Nanobody substitutions against an enoyl-CoA hydratase/isomerase family protein

The target was an enoyl-CoA hydratase/isomerase family protein: MDYPTMSAELVTVQKFSTHTELSLNRGDKANALSAELVDALTNAVDAAHQDGTQLLSIRGAGKNFCAGFDLSSLDRETDETLIERLRRAECLLQSIYHAPFATVALIQGGAYGAGFDIAMACDYRIAAPESRFRMPGWRMGLALGTRRTAARVGQETAFSFLRAAAVIDANSALASKFITEIADPVTWPRRLDEISSELNALPSGSYPRLKRILLNDTRTADLQDLLDSLRAEPLKPRMLRYVESKS

The starting nanobody, numbered sequentially along its chain, was: QVQLQESGGGLVQPGGSLRLSCAASGFDFFLYSMNWVRQAPGEGREWVSSIMQGSGNTYYADSVKGRFTIARDNVKNTLYLLMDSLKSDDTAVYYCARSGLGWGRNLEYFDSWGQGTQVTVSS

Predicted structure:
């Protein structure tokens, strides 16, 4: 079985009157980003770009939002396959960040690594009170999401968070602007309705124009910085050392 | 500087085929969704087709679906539109356009345009 054409939905799509909701559906694996999950999420985000979606929410099934890049198959990978998976992840993050519609991360449990980066790509970041955040990628020398994190929280906060690779809680994340609000999950549908109403109060086309003005277009530099970081030393050995240090 | 240069237009009989090309330079082509837009005489601009960055997923206006094929060559930095079964209604100037913010059929999202190439379908 070389690809997931026969698998259950890796990303479920639910359309509501006010928004489209994408749910990562690998809850039993903490929604870790396999190549197949990245592709499924990419396809779902592409569809939102084409079908008139004005508000897109992203959430994770189960206990966690997303535990990050899936390293469970590392023994079967090469530097080339790992680089391609990370390049596709960067393309996905850029598609979310530069979307011409509002994006909302709905975060429960852990948002770690590339899962943290999915959250940082979203315009709104609504987290449950018990959520936890960590970005350990620089422990492997990976530049994924670094400039976008700084765009959300400022350069000094991003430096401190990324070099320490520390776990932070929801209150600290709110204070530092990693998230935009703390809200109990039972209230999330109401919050999405409220966000939808705020967006609908804007003249047609205004929200995409607002995003274009506020968000710097650094896509070329972001990809080049990632690729440079991936090529600096053999990638698979760096990831193996990281996995070993965790155990 | 972003540059988009279309070519391949011309005069063709109904039922005929044409292949349009758009040479792109001044940016990392593979990072951007690319689009074809057309403008018939006396009409507004009409979105024709898009091809997504990364995934390469393709989308078409209903008026051309099944007849036109969009493709990209990320090595040669070239966008293509293969047009089959052409009709007189396809007569237009065809523009290559780069998506600035996201992509989709909303022309306001396109930040860079070529000068266009004329396609004329006439018996």
């Amino acid at each position: 079985m070389d690809y997931p054409t026969m698998s259950a939905e890796l990303v479920t799509v639910q359309k509501f009157s006010t928004h489209t909701e994408l749910s990562l559906n690998r809850g039993d694996k903490a929604n870790a980003l396999s190549a197949e999950l990245v592709d499924a999420l990419t396809n779902a985000v592409d569809a939102a770009h084409q079908d008139g979606t004005q508000l897109l929410s992203i959430r994770g099934a189960g206990k966690n939002f997303c535990a990050g890049f899936d390293l469970s198959s590392l023994d079967r990978e090469t530097d080339e396959t790992l680089i391609e998976r990370l390049r596709r992840a960067e393309c996905l993050l850029q598609s979310i960040y530069h979307a011409p519609f509002a994006t909302v991360a709905l975060i429960q449990g852990g948002a770690y690594g590339a899962g943290f980066d999915i959250a940082m790509a979203c315009d709104y970041r609504i987290a449950a009170p018990e959520s936890r955040f960590r970005m350990p990628g620089w422990r492997m020398g990976l530049a994924l999401g670094t400039r976008r994190t700084a765009a959300r929280v400022g350069q000094e906060t991003a430096f401190s968070f990324l070099r320490a690779a520390a776990v932070i809680d929801a209150n600290s994340a709110l204070a530092s602007k990693f998230i935009t609000e703390i809200a109990d999950p039972v209230t999330w549908p109401r919050r999405l309705d409220e966000i939808s109403s705020e967006l609908n109060a804007l003249p047609s086309g205004s929200y995409p124009r607002l995003k274009r003005i506020l968000l710097n277009d650094t896509r070329t530099a972001d990809l080049q910085d990632l690729l440079d970081s991936l090529r600096a030393e053999p990638l698979k050995p760096r990831m193996l050392r990281y996995v070993e240090s965790k155990s | 500087q972003v540059q988009l240069q279309e070519s391949g237009g011309g005069l063709v009989q109904p039922g005929g085929s044409l292949r349009l090309s758009c040479a792109a330079s001044g940016f990392d082509f593979f990072l951007y969704s690319m689009n074809w837009v057309r403008q018939a005489p006396g009409e507004g601009r009409e979105w024709v087709s898009s091809i997504m960055q990364g995934s390469g997923n393709t989308y078409y206006a209903d008026s051309v679906k099944g007849r036109f094929t969009i493709a990209r060559d990320n090595v040669k930095n070239t966008l293509y539109l293969l047009m089959d079964s052409l009709k007189s209604d396809d007569t237009a100037v065809y523009y290559c356009a780069r998506s600035g913010l996201g992509w989709g059929r909303n022309l306001e999202y396109f930040d860079s345009w070529g000068q266009g190439t004329q396609v004329t379908v006439s018996s």

All structures and outcomes described here were predicted by computation, and none was checked by experiment.

1. The first round introduced N57D/Y59T into CDR2 of the starting nanobody, the initial template. N57 had hydrogen-bonded to target N43 and D46, and Y59 had rested against target Q50. The mutant was classed as strongly affinity-reducing in the prediction, and no reliable pose emerged. An aspartate facing D46 may have been repelled, but that could not be separated from the loss of the tyrosine ring.

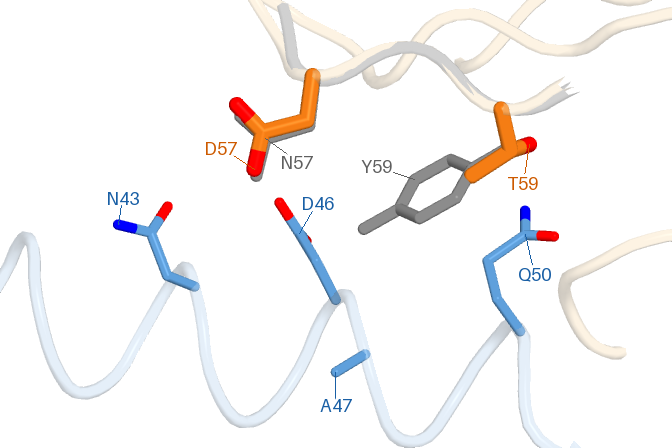
N57D/Y59T laid onto the template's pose, with old side chains in gray, new ones in orange, and target N43, D46, A47 and Q50 in blue. These views use one predicted model apiece and draw its polar contacts as dashes; the text goes by what most predictions agree on, which may be fewer bonds.

2. Q53E altered a CDR2 glutamine that hydrogen-bonded to the backbone of target C91. The predicted consequence was much worse binding. The variant could not be placed with confidence, possibly because glutamate brought a poorly accommodated charge and gave up the amide's hydrogen-bond donor.

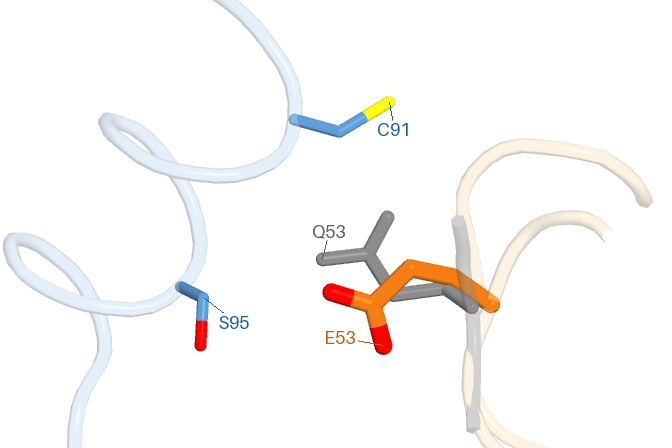
Q53E laid onto the template's pose, beside target C91 and S95.

3. G104T replaced a CDR3 glycine that only grazed target H49 and Q50. With threonine introduced, what we saw was far looser predicted binding and no dependable pose. Such light contacts explained little, though the loop may have needed glycine's small size or backbone freedom.

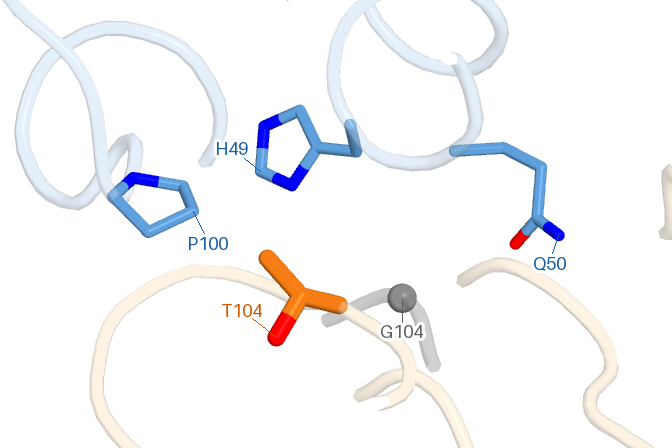
G104T with target H49, Q50 and P100.

4. Y32Q/N57A changed a CDR1 tyrosine lying against target R219 and the asparagine bonded to target N43 and D46. In the calculations, the pair appeared to compromise binding severely, leaving no convincing pose. Alanine could not supply those side-chain hydrogen bonds, and the overlap with round 1 cast suspicion on losing N57, although neither round isolated it.

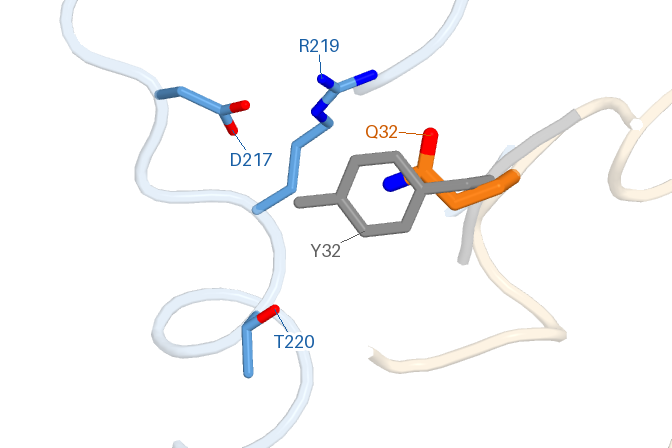
Y32Q with target D217, R219 and T220.

5. S55Q lengthened a CDR2 residue that hydrogen-bonded to target D46. Judged against the template, the variant's modelled hold was looser. Q55 merely brushed target R88, and binder W103 lost its packing against target Q50. The likely cost was giving up contacts with nothing substantial in exchange.

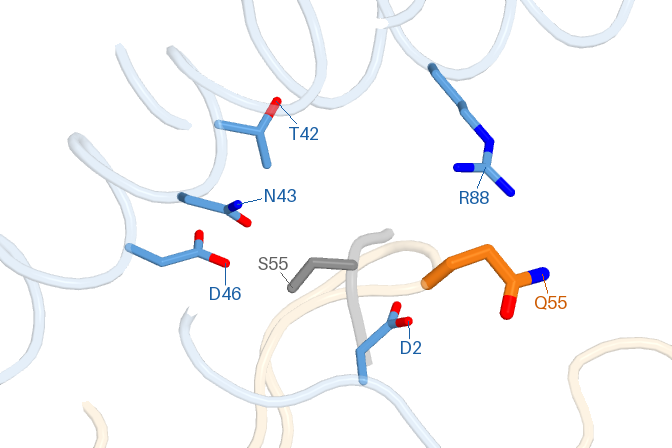
S55Q with target T42, N43, D46 and R88.

6. Y32R exchanged the tyrosine that lay against target R219. This mutant was classed as roughly neutral for predicted affinity, so the starting design remained the template. R32 still packed against R219 despite their like charges. Arginines can stack, and the retained contact may have offset the repulsion.

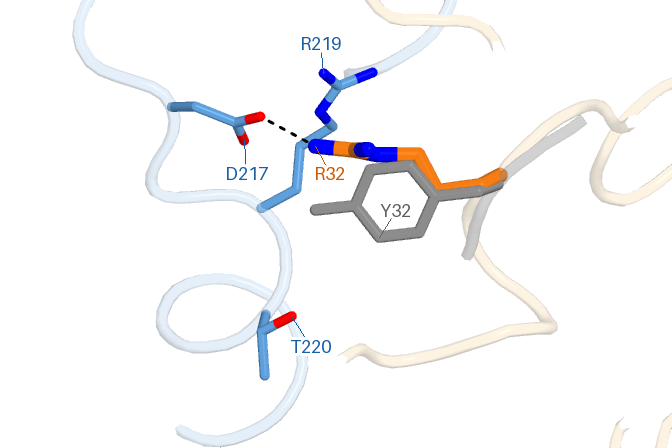
Y32R with target D217, R219 and T220.

7. W103Y put a smaller aromatic in CDR3, where tryptophan had leaned on target H49 and Q50. The result was improved predicted binding, and the variant became the template. Y103 lay against target P100 instead, suggesting that the smaller ring found a better seat on this loop, as aromatics often do against proline.

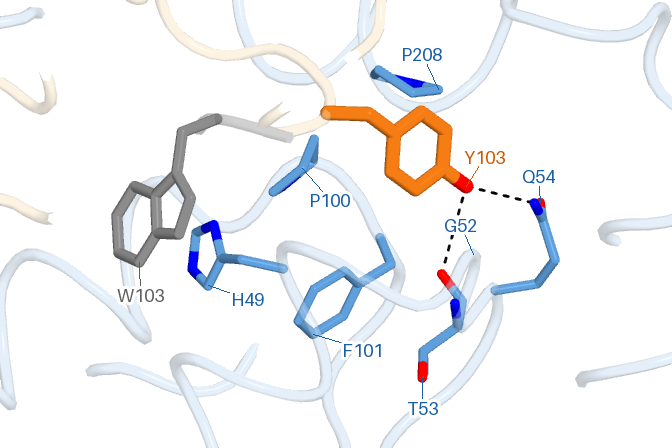
W103Y with the old binder laid onto the new pose, near target H49, Q54, P100, F101 and P208.

8. L31F/G54F added two phenylalanines. In CDR1, L31 had contacted target R219, T220 and L223, while in CDR2, G54 had scarcely reached target C91. Introducing both gave tighter computed binding, and both were carried forward. F31 kept the leucine's partners and added a backbone hydrogen bond to R219, while F54 covered target C91 and Q94. Binder Y32 switched from packing to hydrogen bonding with R219, although binder F30 lost contact with L223 and Q53 lost its bond to C91. Better coverage of the two helices probably outweighed those losses, but neither substitution could be credited alone.

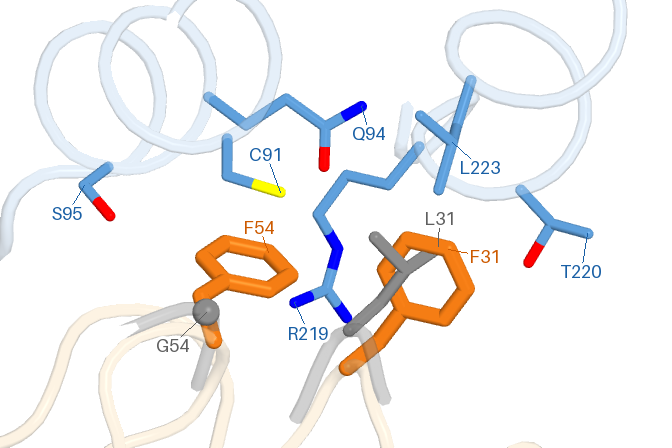
L31F/G54F with target C91, Q94, S95, R219, T220 and L223.

9. L101G removed a CDR3 side chain that sat against target H98, D217 and R219. In the model, this appeared to boost binding, and it joined the template. G101 itself only skimmed target P100, P208 and R212, but the backbone of binder G100 gained a hydrogen bond to R212. Binder F54 and Y103 also picked up packing against target S95 and Q54, respectively. Removing the leucine may have let the loop settle into a better fit.

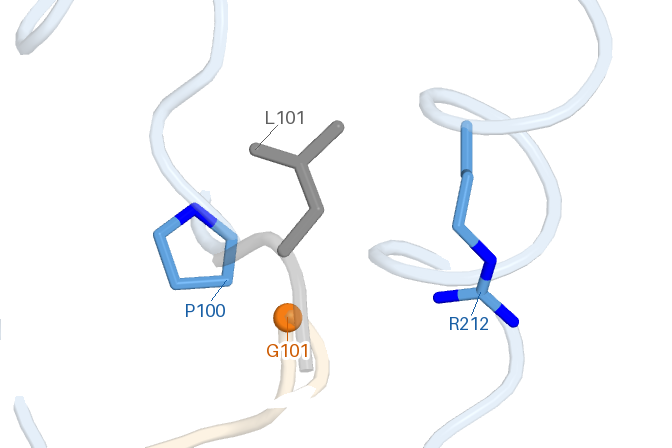
L101G with the old binder laid onto the new pose, near target P100 and R212.

10. S55K again replaced the serine bonded to target D46. Compared with the template, the predicted hold was neither firmer nor looser, and serine stayed. K55 formed a salt bridge with target D39, lay along T42 and hydrogen-bonded to N43. Unlike glutamine, lysine apparently recovered enough to pay for the lost bond.

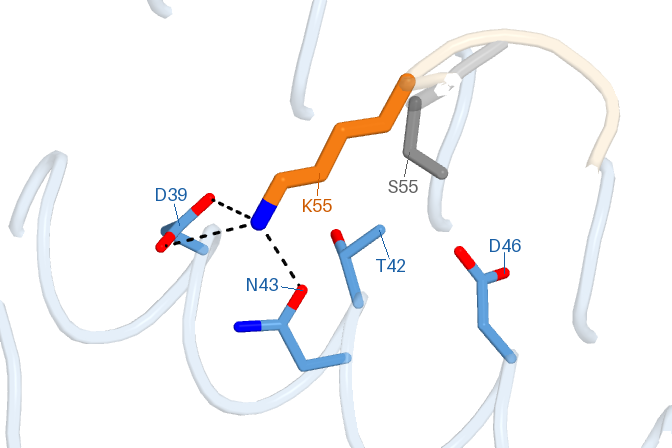
S55K with target D39, T42, N43 and D46.

11. Y59N/G102L changed the tyrosine resting on target Q50 and a CDR3 glycine in glancing contact with target P100 and P208. The prediction placed this mutant in the strongly affinity-reducing class. N59 still met Q50 and L102 packed against both prolines, but the pose shifted. Binder Y103 gained contact with target H49, while the binder-to-target links Y32–R219, F54–S95 and G100–R212 disappeared. Leucine may have displaced the loop, though Y59N could also have contributed.

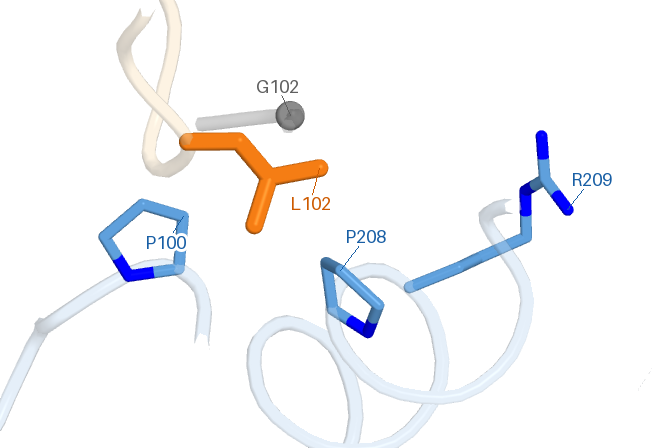
G102L with the old binder laid onto the new pose, near target P100, P208 and R209.

12. Q53S shortened a glutamine that by now only lightly touched target H49, S95 and R219. As a consequence, modelled binding worsened greatly. S53 had no consistent partner. Binder G104 gained a main-chain hydrogen bond with target H49, but the binder-to-target links Y32–R219, F54–S95 and Y103–F101 were lost. Taken with Q53E, this suggested that a long, neutral side chain supported the surrounding interface in a way its own contacts did not reveal.

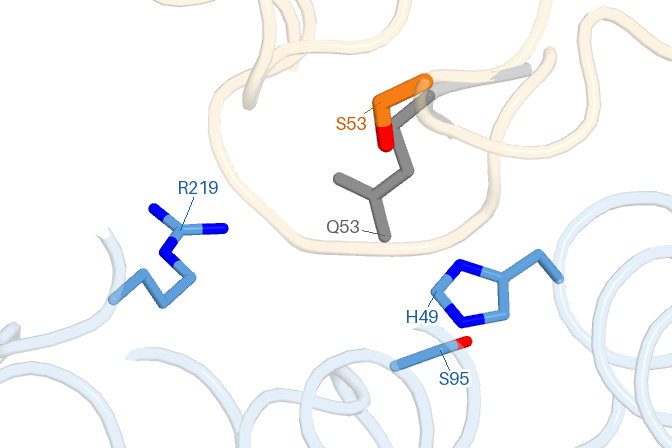
Q53S with target H49, S95 and R219.

13. R105S replaced a CDR3 arginine that hydrogen-bonded to target Q50. Once serine was introduced, the computed binding was far looser. S105 hardly reached Q50, and binder Y103 lost its packing against target Q54, F101 and P208. The arginine had plausibly anchored the loop and kept that ring seated.

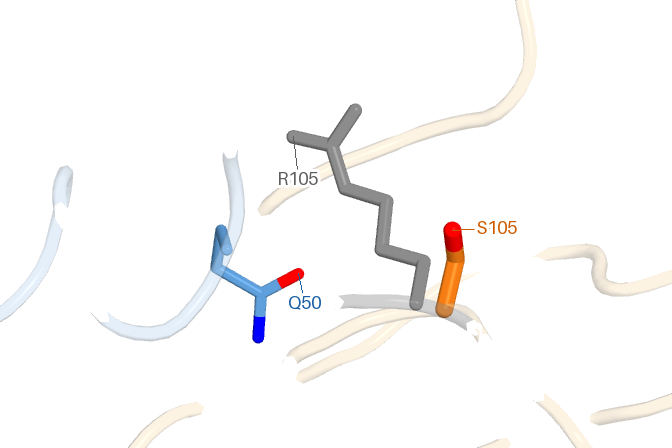
R105S with target Q50.

14. M52R changed a CDR2 methionine nestled against target D46, H49 and Q50. According to the model, it appeared to compromise binding badly. R52 packed against D46 and H49 and even formed a salt bridge with D46, yet the binder-to-target links Y32–R219, F54–S95 and G100–R212 were lost. Accommodating the larger, charged group probably disturbed the wider fit.

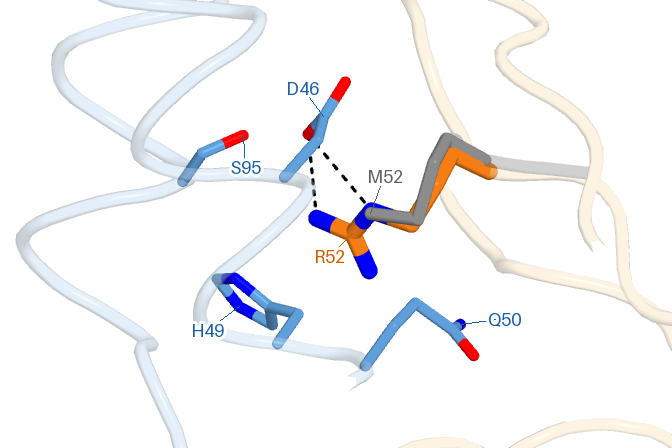
M52R with target D46, H49, Q50 and S95.

The best design was the template from round 9, carrying L31F/G54F/L101G/W103Y. It was predicted to bind far better than the starting nanobody, with a confidently modelled interface.

Its sequence was: QVQLQESGGGLVQPGGSLRLSCAASGFDFFFYSMNWVRQAPGEGREWVSSIMQFSGNTYYADSVKGRFTIARDNVKNTLYLLMDSLKSDDTAVYYCARSGGGYGRNLEYFDSWGQGTQVTVSS

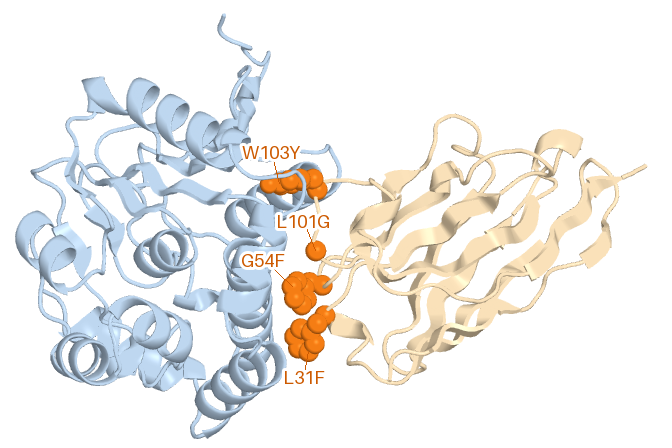
The final complex, with the target in pale blue, the binder in pale orange and the side chains that differ from the start as orange spheres.

Overall, the predictions favored aromatic binder residues on three target patches: F31 on R219, T220 and L223; F54 on C91, Q94 and S95; and Y103 on Q54, F101 and P208. The phenylalanines were tested only together. Around Y103, the models preferred glycine at 101, 104 and possibly 102, with the G100 backbone bonded to target R212.

Along the target helix from N43 to Q50, they favored keeping the binder's M52 and Y59 for packing and S55, N57 and R105 for hydrogen bonds, although N57 and Y59 were never changed alone. Binder position 53 did best as glutamine, while lysine at 55 and, in the starting design, arginine at 32 were tolerated without gain. The changes to avoid were acidic residues at 53 and perhaps 57, shorter side chains at 53 or 105, glutamine at 55, arginine at 52, and bulk at the glycines around Y103. A new local contact, even a salt bridge, did not improve predicted binding when the wider fit suffered.